# Side-chain edits in a minibinder against a Baoshanvirus phage protein

The target was a phage protein from Baoshanvirus.

Target sequence: MITEKQNHFIDVLESKGLEVIIEGNSVIVNDTEGNFTTMEFLEDDYIEFSDRHLRGKEFSLDQVHTLMVTILNKFRI

Starting binder sequence: SRYRITAYDDGGNHDLEKARVAAEELNAKAVIYRDDNGRLVIDIEAESEFEAKKLGSAIADAAFPPDEDFRLSSKRLN

Predicted starting complex, target first:
Amino acid sequence: MITEKQNHFIDVLESKGLEVIIEGNSVIVNDTEGNFTTMEFLEDDYIEFSDRHLRGKEFSLDQVHTLMVTILNKFRI
Amino acid sequence: SRYRITAYDDGGNHDLEKARVAAEELNAKAVIYRDDNGRLVIDIEAESEFEAKKLGSAIADAAFPPDEDFRLSSKRLN
Repeated sequence: MITEKQNHFIDVLESKGLEVIIEGNSVIVNDTEGNFTTMEFLEDDYIEFSDRHLRGKEFSLDQVHTLMVTILNKFRI
Repeated sequence: SRYRITAYDDGGNHDLEKARVAAEELNAKAVIYRDDNGRLVIDIEAESEFEAKKLGSAIADAAFPPDEDFRLSSKRLN
């Protein structure tokens, strides 16, 4: 079961035309062209990106602007 | 099913051997090579595209220096 903040995060991503797929705490965000990025939902509404320079850094789902900039850059939006 | 994960970066500074070691450690059935454009390619046998993307992401991450940016794409081969 996803939290309200996780659901809001998903809704914002979908509003940008991205697809979000979740299995357990593992999250994949896709565009329509085959590009994707991966992340993990963590406790207390944090996330961790799989990206090499971001791995080990926890981001709060309250930091919506920072999260969107990071994710959308992967899709050149 | 078979999936092709391609990693895109501007410099091509990936290490195929590190990718192969990571694939072995993850017990992934992967064939790892450079394409004609010098990009890292990971062809993975997986039960789902979700699994293929998670494994491919981990393998690609091992292949690049920690400070190098790259993007990922996937394609189902069969």

All structures and outcomes described here were predicted by computation, and none was measured experimentally.

## 1. Ser57→His

The binder edit Ser57→His outperformed the starting design in silico and became the current lead. In the binder's second helix, serine had hydrogen-bonded to target Thr38. Histidine kept that bond, added another to target Asp51 and packed against target Thr38 and Ser50, so its greater reach probably helped. Nearby, binder Asp61 gained a salt bridge and a backbone hydrogen bond to target Arg52.

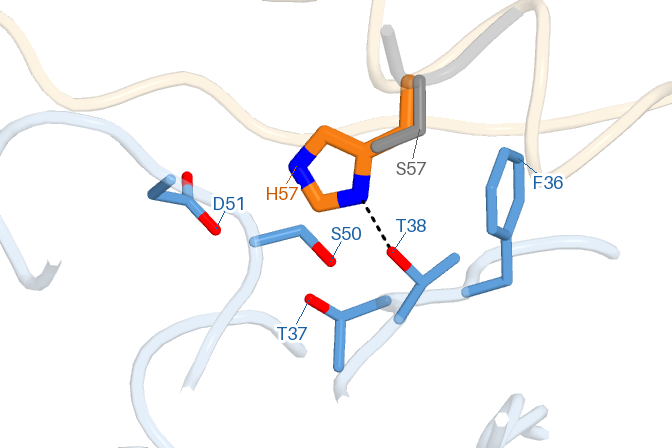
Ser57→His, with the old side chain gray, the new one orange and target residues, including Thr38, Ser50 and Asp51, blue. These views use one predicted model apiece and draw its polar contacts as dashes; the discussion ignores those that don't recur across predictions.

## 2. Pro66→Glu and Ser73→Asn

Together, Pro66→Glu and Ser73→Asn outperformed the current lead and were carried forward. Ser73, in the binder's fourth strand, had only grazed the target, whereas asparagine hydrogen-bonded to target Asn35 and the Glu33 backbone and rested on Gly34. Binder loop residue 66 traded a backbone hydrogen bond with target His53 for packing against Arg52. Either edit could have supplied the gain.

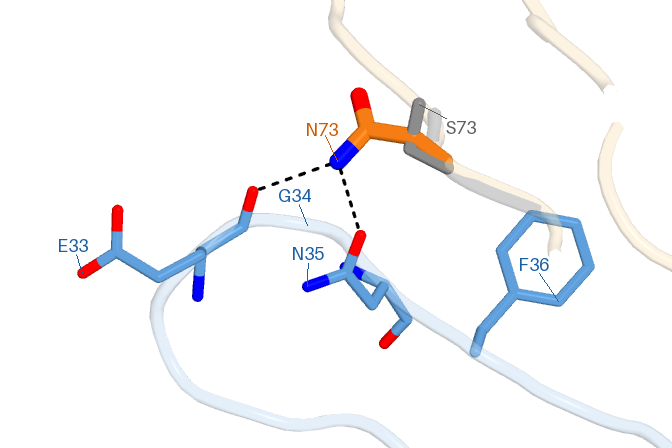
Ser73→Asn beside target Glu33, Gly34 and Asn35.

## 3. Phe70→Pro and Arg71→Asn

The candidate carrying Phe70→Pro and Arg71→Asn performed on a par with the current lead, which was retained. Proline, lacking an amide hydrogen, lost the loop's backbone bond to target Lys74, and binder Asp61 lost its salt bridges. Asparagine gave up most contact with target Arg76 but also removed a positive charge beside it, perhaps offsetting the losses.

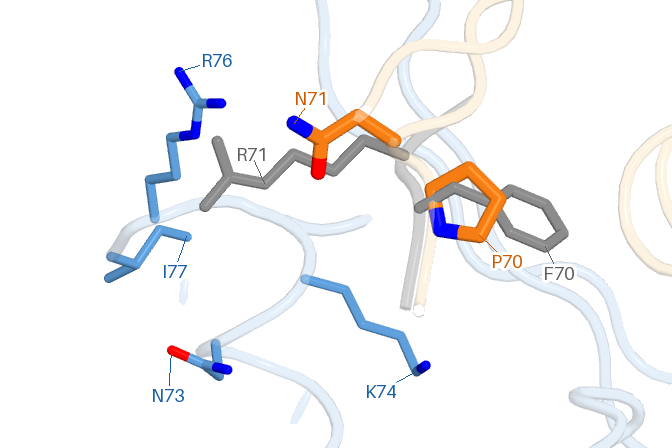
Phe70→Pro and Arg71→Asn near target Lys74 and Arg76.

## 4. Asp10→Glu

Asp10→Glu made no appreciable difference and was not kept. The longer side chain let this previously unengaged loop residue form a salt bridge with target Arg76. Other changes may have cancelled any benefit: binder Asp61 lost its bridge to target Arg52, and binder Lys54 exchanged some packing for a hydrogen bond.

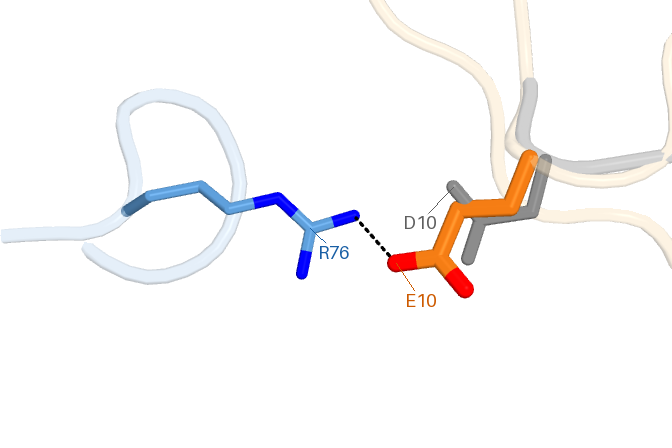
Asp10→Glu with target Arg76.

## 5. Phe50→Trp and Glu68→Lys

With Phe50→Trp and Glu68→Lys, the binder underperformed the current lead by a wide margin. Phe50, in the second helix, had lain across target Ile21, Ile22, Glu23, Ser26 and Ile28, and the bulkier tryptophan no longer met Ile22. Binder residue 68 only brushed target His53 before and after. A poorer ring fit is plausible, although the loop's charge reversal may also have mattered, since neighbouring binder residues lost contacts with target Arg52.

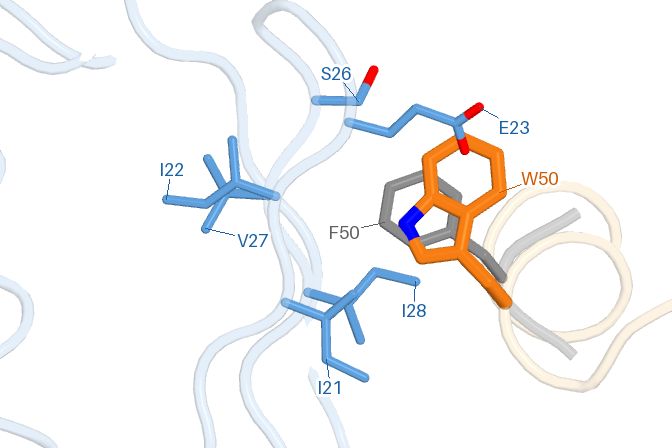
Phe50→Trp against target Ile21, Ile22, Glu23 and Ile28.

## 6. Ile5→Gln and Phe50→Tyr

Combining Ile5→Gln with Phe50→Tyr gave a candidate that greatly underperformed in silico and could not be placed reliably on the target. In the current lead, Ile5 of the first strand packed against target Phe36. Both edits brought polar groups to largely hydrophobic contacts, a possible but unconfirmed cause.

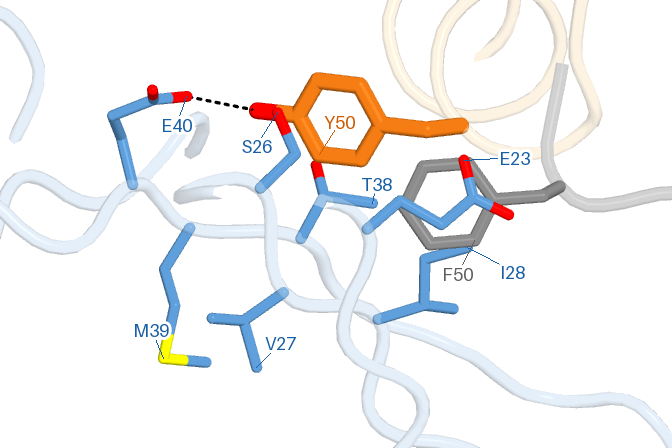
Phe50→Tyr with target Glu23, Ser26 and Ile28.

## 7. Ile5→Thr and Lys54→Glu

The pair Ile5→Thr and Lys54→Glu severely underperformed the current lead. Threonine still touched target Phe36. In the second helix, however, Lys54 had formed a salt bridge with target Glu40 and lain against Ser26, Ile28 and Thr38, and glutamate kept only the Thr38 contact. Repulsion from target Glu40 is a reasonable explanation, though neither edit was tested alone.

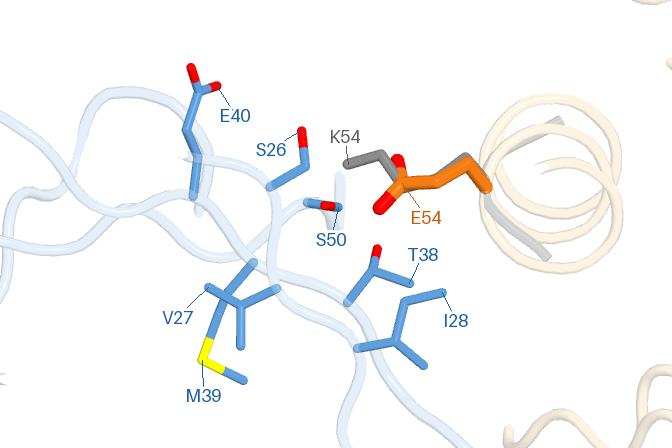
Lys54→Glu near target Ser26, Thr38 and Glu40.

## 8. His57→Glu and Asp69→Pro

A candidate with His57→Glu and Asp69→Pro underperformed heavily. Glutamate still hydrogen-bonded to target Thr38 but lost histidine's contacts with Ser50 and Asp51. In the loop, proline stayed against target His53 but could not replace aspartate's salt bridge to Lys74. New backbone hydrogen bonds from that loop to target Arg52 apparently did not compensate.

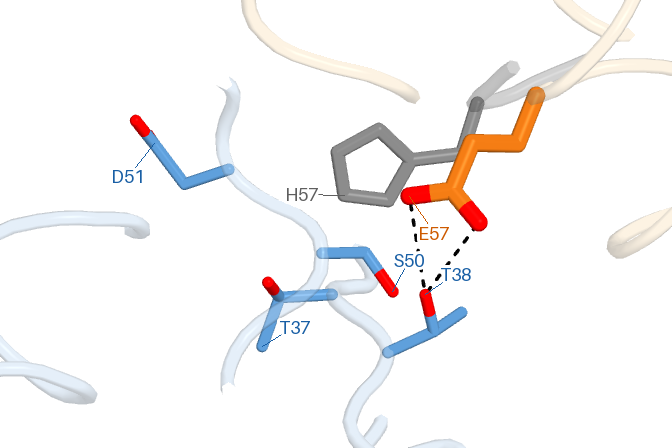
His57→Glu beside target Thr38, Ser50 and Asp51.

## 9. His57→Lys and Asp61→Gln

His57→Lys with Asp61→Gln underperformed the current lead. Lysine formed a salt bridge with target Asp51 but abandoned Thr38 and Ser50. One helical turn along, glutamine hydrogen-bonded to the backbone of target Ser50 while giving up aspartate's salt bridges to Arg52 and Arg55. This candidate could not separate the two effects.

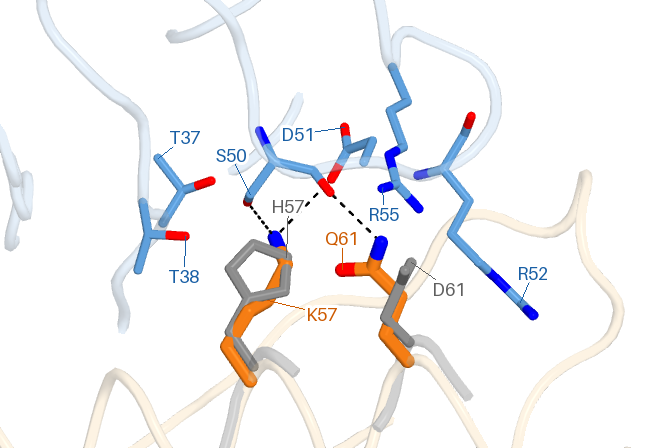
His57→Lys and Asp61→Gln among target Thr38, Asp51, Arg52 and Arg55.

## 10. Asp61→Asn and Asn73→His

The edits Asp61→Asn and Asn73→His outperformed the current lead in silico, and both were adopted. Like glutamine, binder Asn61 lost the salt bridges and bonded to the backbone of target Ser50, but here binder Glu66 took over the pairing with target Arg52. Binder His73 kept the contacts with target Glu33 and Gly34 and lost the bond to Asn35. The rearrangement around target Arg52 may have helped, but neither edit can be credited alone.

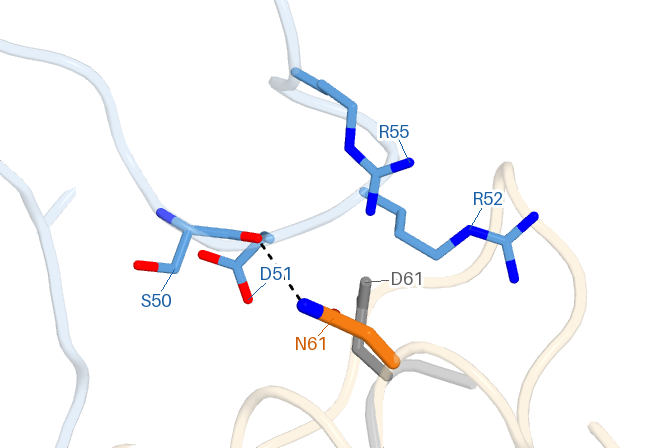
Asp61→Asn with target Ser50, Arg52 and Arg55.

## 11. Ile5→Tyr and Glu68→Ser

After Ile5→Tyr and Glu68→Ser, the binder greatly underperformed the new lead, and no dependable binding geometry emerged. Binder Glu68 had scarcely met the target, so crowding of target Phe36 by the large tyrosine seems the likelier cause, although no contacts could confirm it.

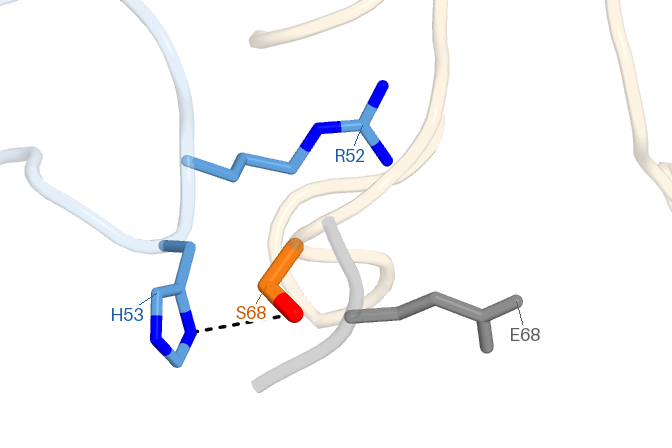
Glu68→Ser near target Arg52 and His53.

## 12. Lys53→Val and Arg71→Lys

Lys53→Val plus Arg71→Lys underperformed by a large margin, leaving the binder's placement uncertain. From the second helix, Lys53 had stretched across target Ile28 and Phe36 to hydrogen-bond with Asn30. Valine is too short to do the same and is less suited to helices. The other edit conserved a positive charge that had lain near target Arg76, so it was probably the milder change.

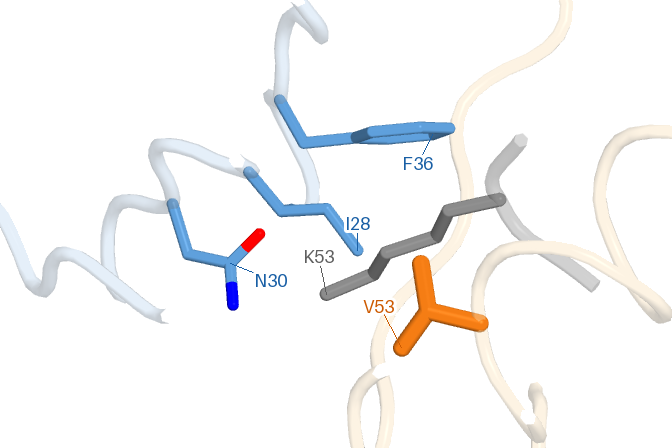
Lys53→Val with target Ile28, Asn30 and Phe36.

## 13. Lys53→Gln

On its own, Lys53→Gln sharply underperformed the current lead and yielded no trustworthy model of the complex. An edit at this position was therefore enough to disrupt the prediction. Glutamine can form hydrogen bonds, but presumably could not reproduce lysine's combination of a long nonpolar stem and a charged tip.

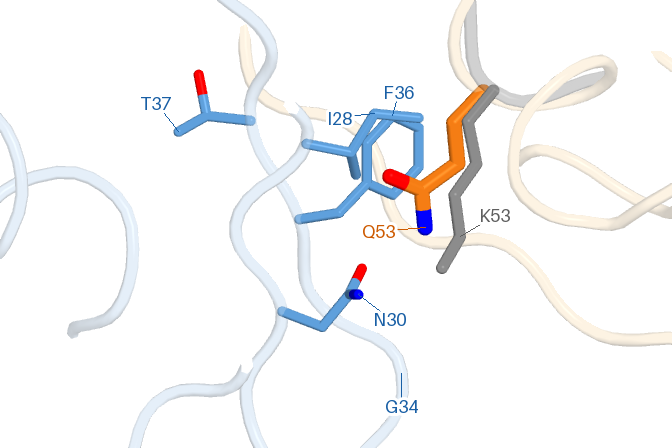
Lys53→Gln laid onto the earlier design's pose, beside target Ile28, Asn30 and Phe36.

## 14. Glu66→Phe

The single edit Glu66→Phe also underperformed severely in silico, with no reliable bound arrangement. Glutamate had packed and formed a salt bridge with target Arg52 while its backbone bonded to His53. With binder residue 61 now neutral, phenylalanine removed that arginine's remaining salt-bridge partner, which may account for part of the loss.

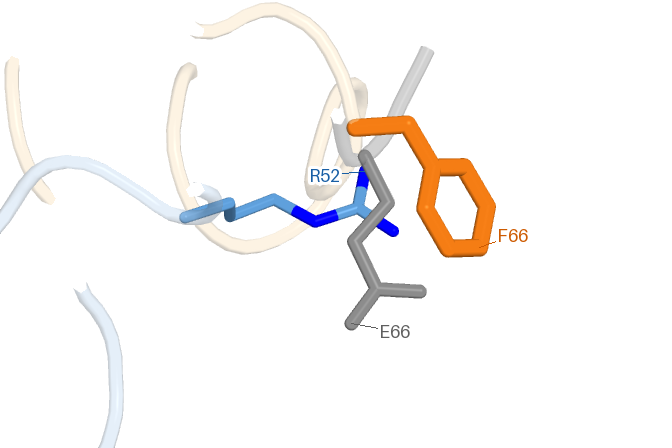
Glu66→Phe superimposed on the earlier design's pose, next to target Arg52.

## 15. Lys53→Ala and Glu66→Pro

The candidate bearing Lys53→Ala and Glu66→Pro underperformed the current lead, though less severely than the single edits at these positions. Alanine still touched target Ile28 and Phe36 but lost the bond to Asn30. Proline, the starting residue, kept the packing against target Arg52 and the backbone bond to His53, without the salt bridge. The preserved contacts may have limited the damage.

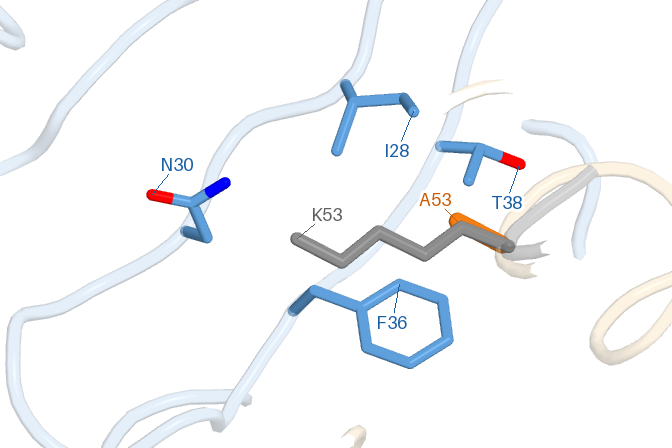
Lys53→Ala facing target Ile28, Asn30 and Phe36.

## 16. His57→Glu

Tested alone, His57→Glu greatly underperformed the current lead. Glutamate maintained contact with target Thr38 and Ser50 but lost the hydrogen bond to Asp51, and binder Glu66 lost its backbone bond to target His53. Placing a carboxylate near target Asp51 was probably unfavorable, which would also fit candidate 8.

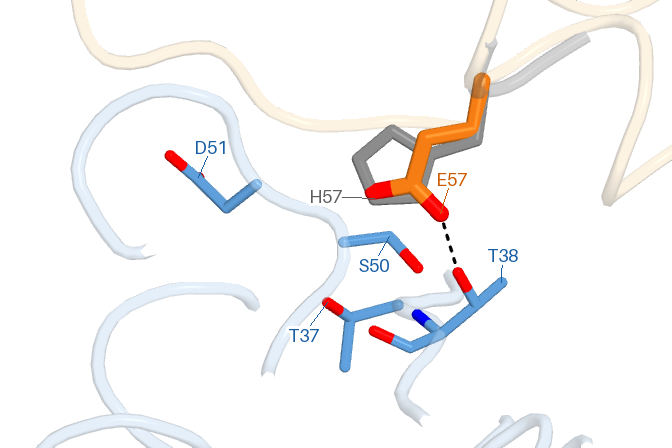
His57→Glu near target Thr38, Ser50 and Asp51.

## The best design and what the target favors

Candidate 10 was the best overall, differing from the start by Ser57→His, Asp61→Asn, Pro66→Glu and Ser73→His. It far outperformed the starting design in silico, and its interface was predicted with confidence.

Final binder sequence: SRYRITAYDDGGNHDLEKARVAAEELNAKAVIYRDDNGRLVIDIEAESEFEAKKLGHAIANAAFPEDEDFRLHSKRLN

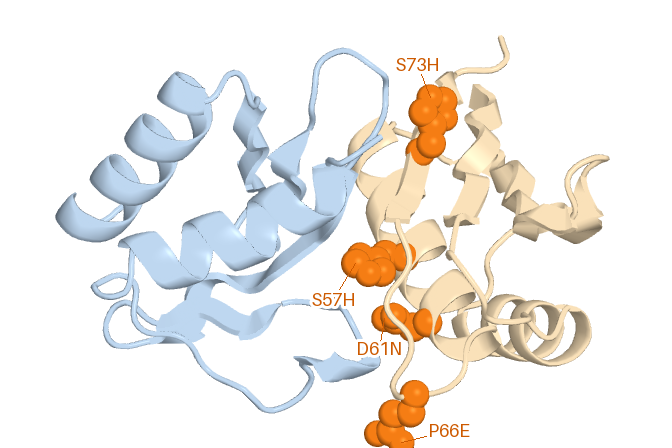
The whole final complex, with the target pale blue, the binder pale orange and side chains that differ from the start as orange spheres.

The predictions favored keeping binder Ile5, Phe50 and Lys53 over the target's hydrophobic Ile21, Ile28 and Phe36, with Lys54 alongside and the backbones of binder Leu72 and Ser74 paired with target Phe36 and Gly34. At binder position 57 they favored histidine, which linked target Thr38 and Asp51. Around target Arg52, the best combination was a neutral binder Asn61 and an acidic Glu66, accompanied elsewhere by a hydrogen-bond donor at position 73 for the backbone of target Glu33.

The clearest binder substitutions to avoid were glutamine at 53, glutamate at 57 and phenylalanine at 66. Paired edits also argued, less directly, against polar or bulky residues at 5, larger rings at 50, short side chains at 53 and an acid at 54. Adding a salt bridge to target Arg76 brought no predicted benefit.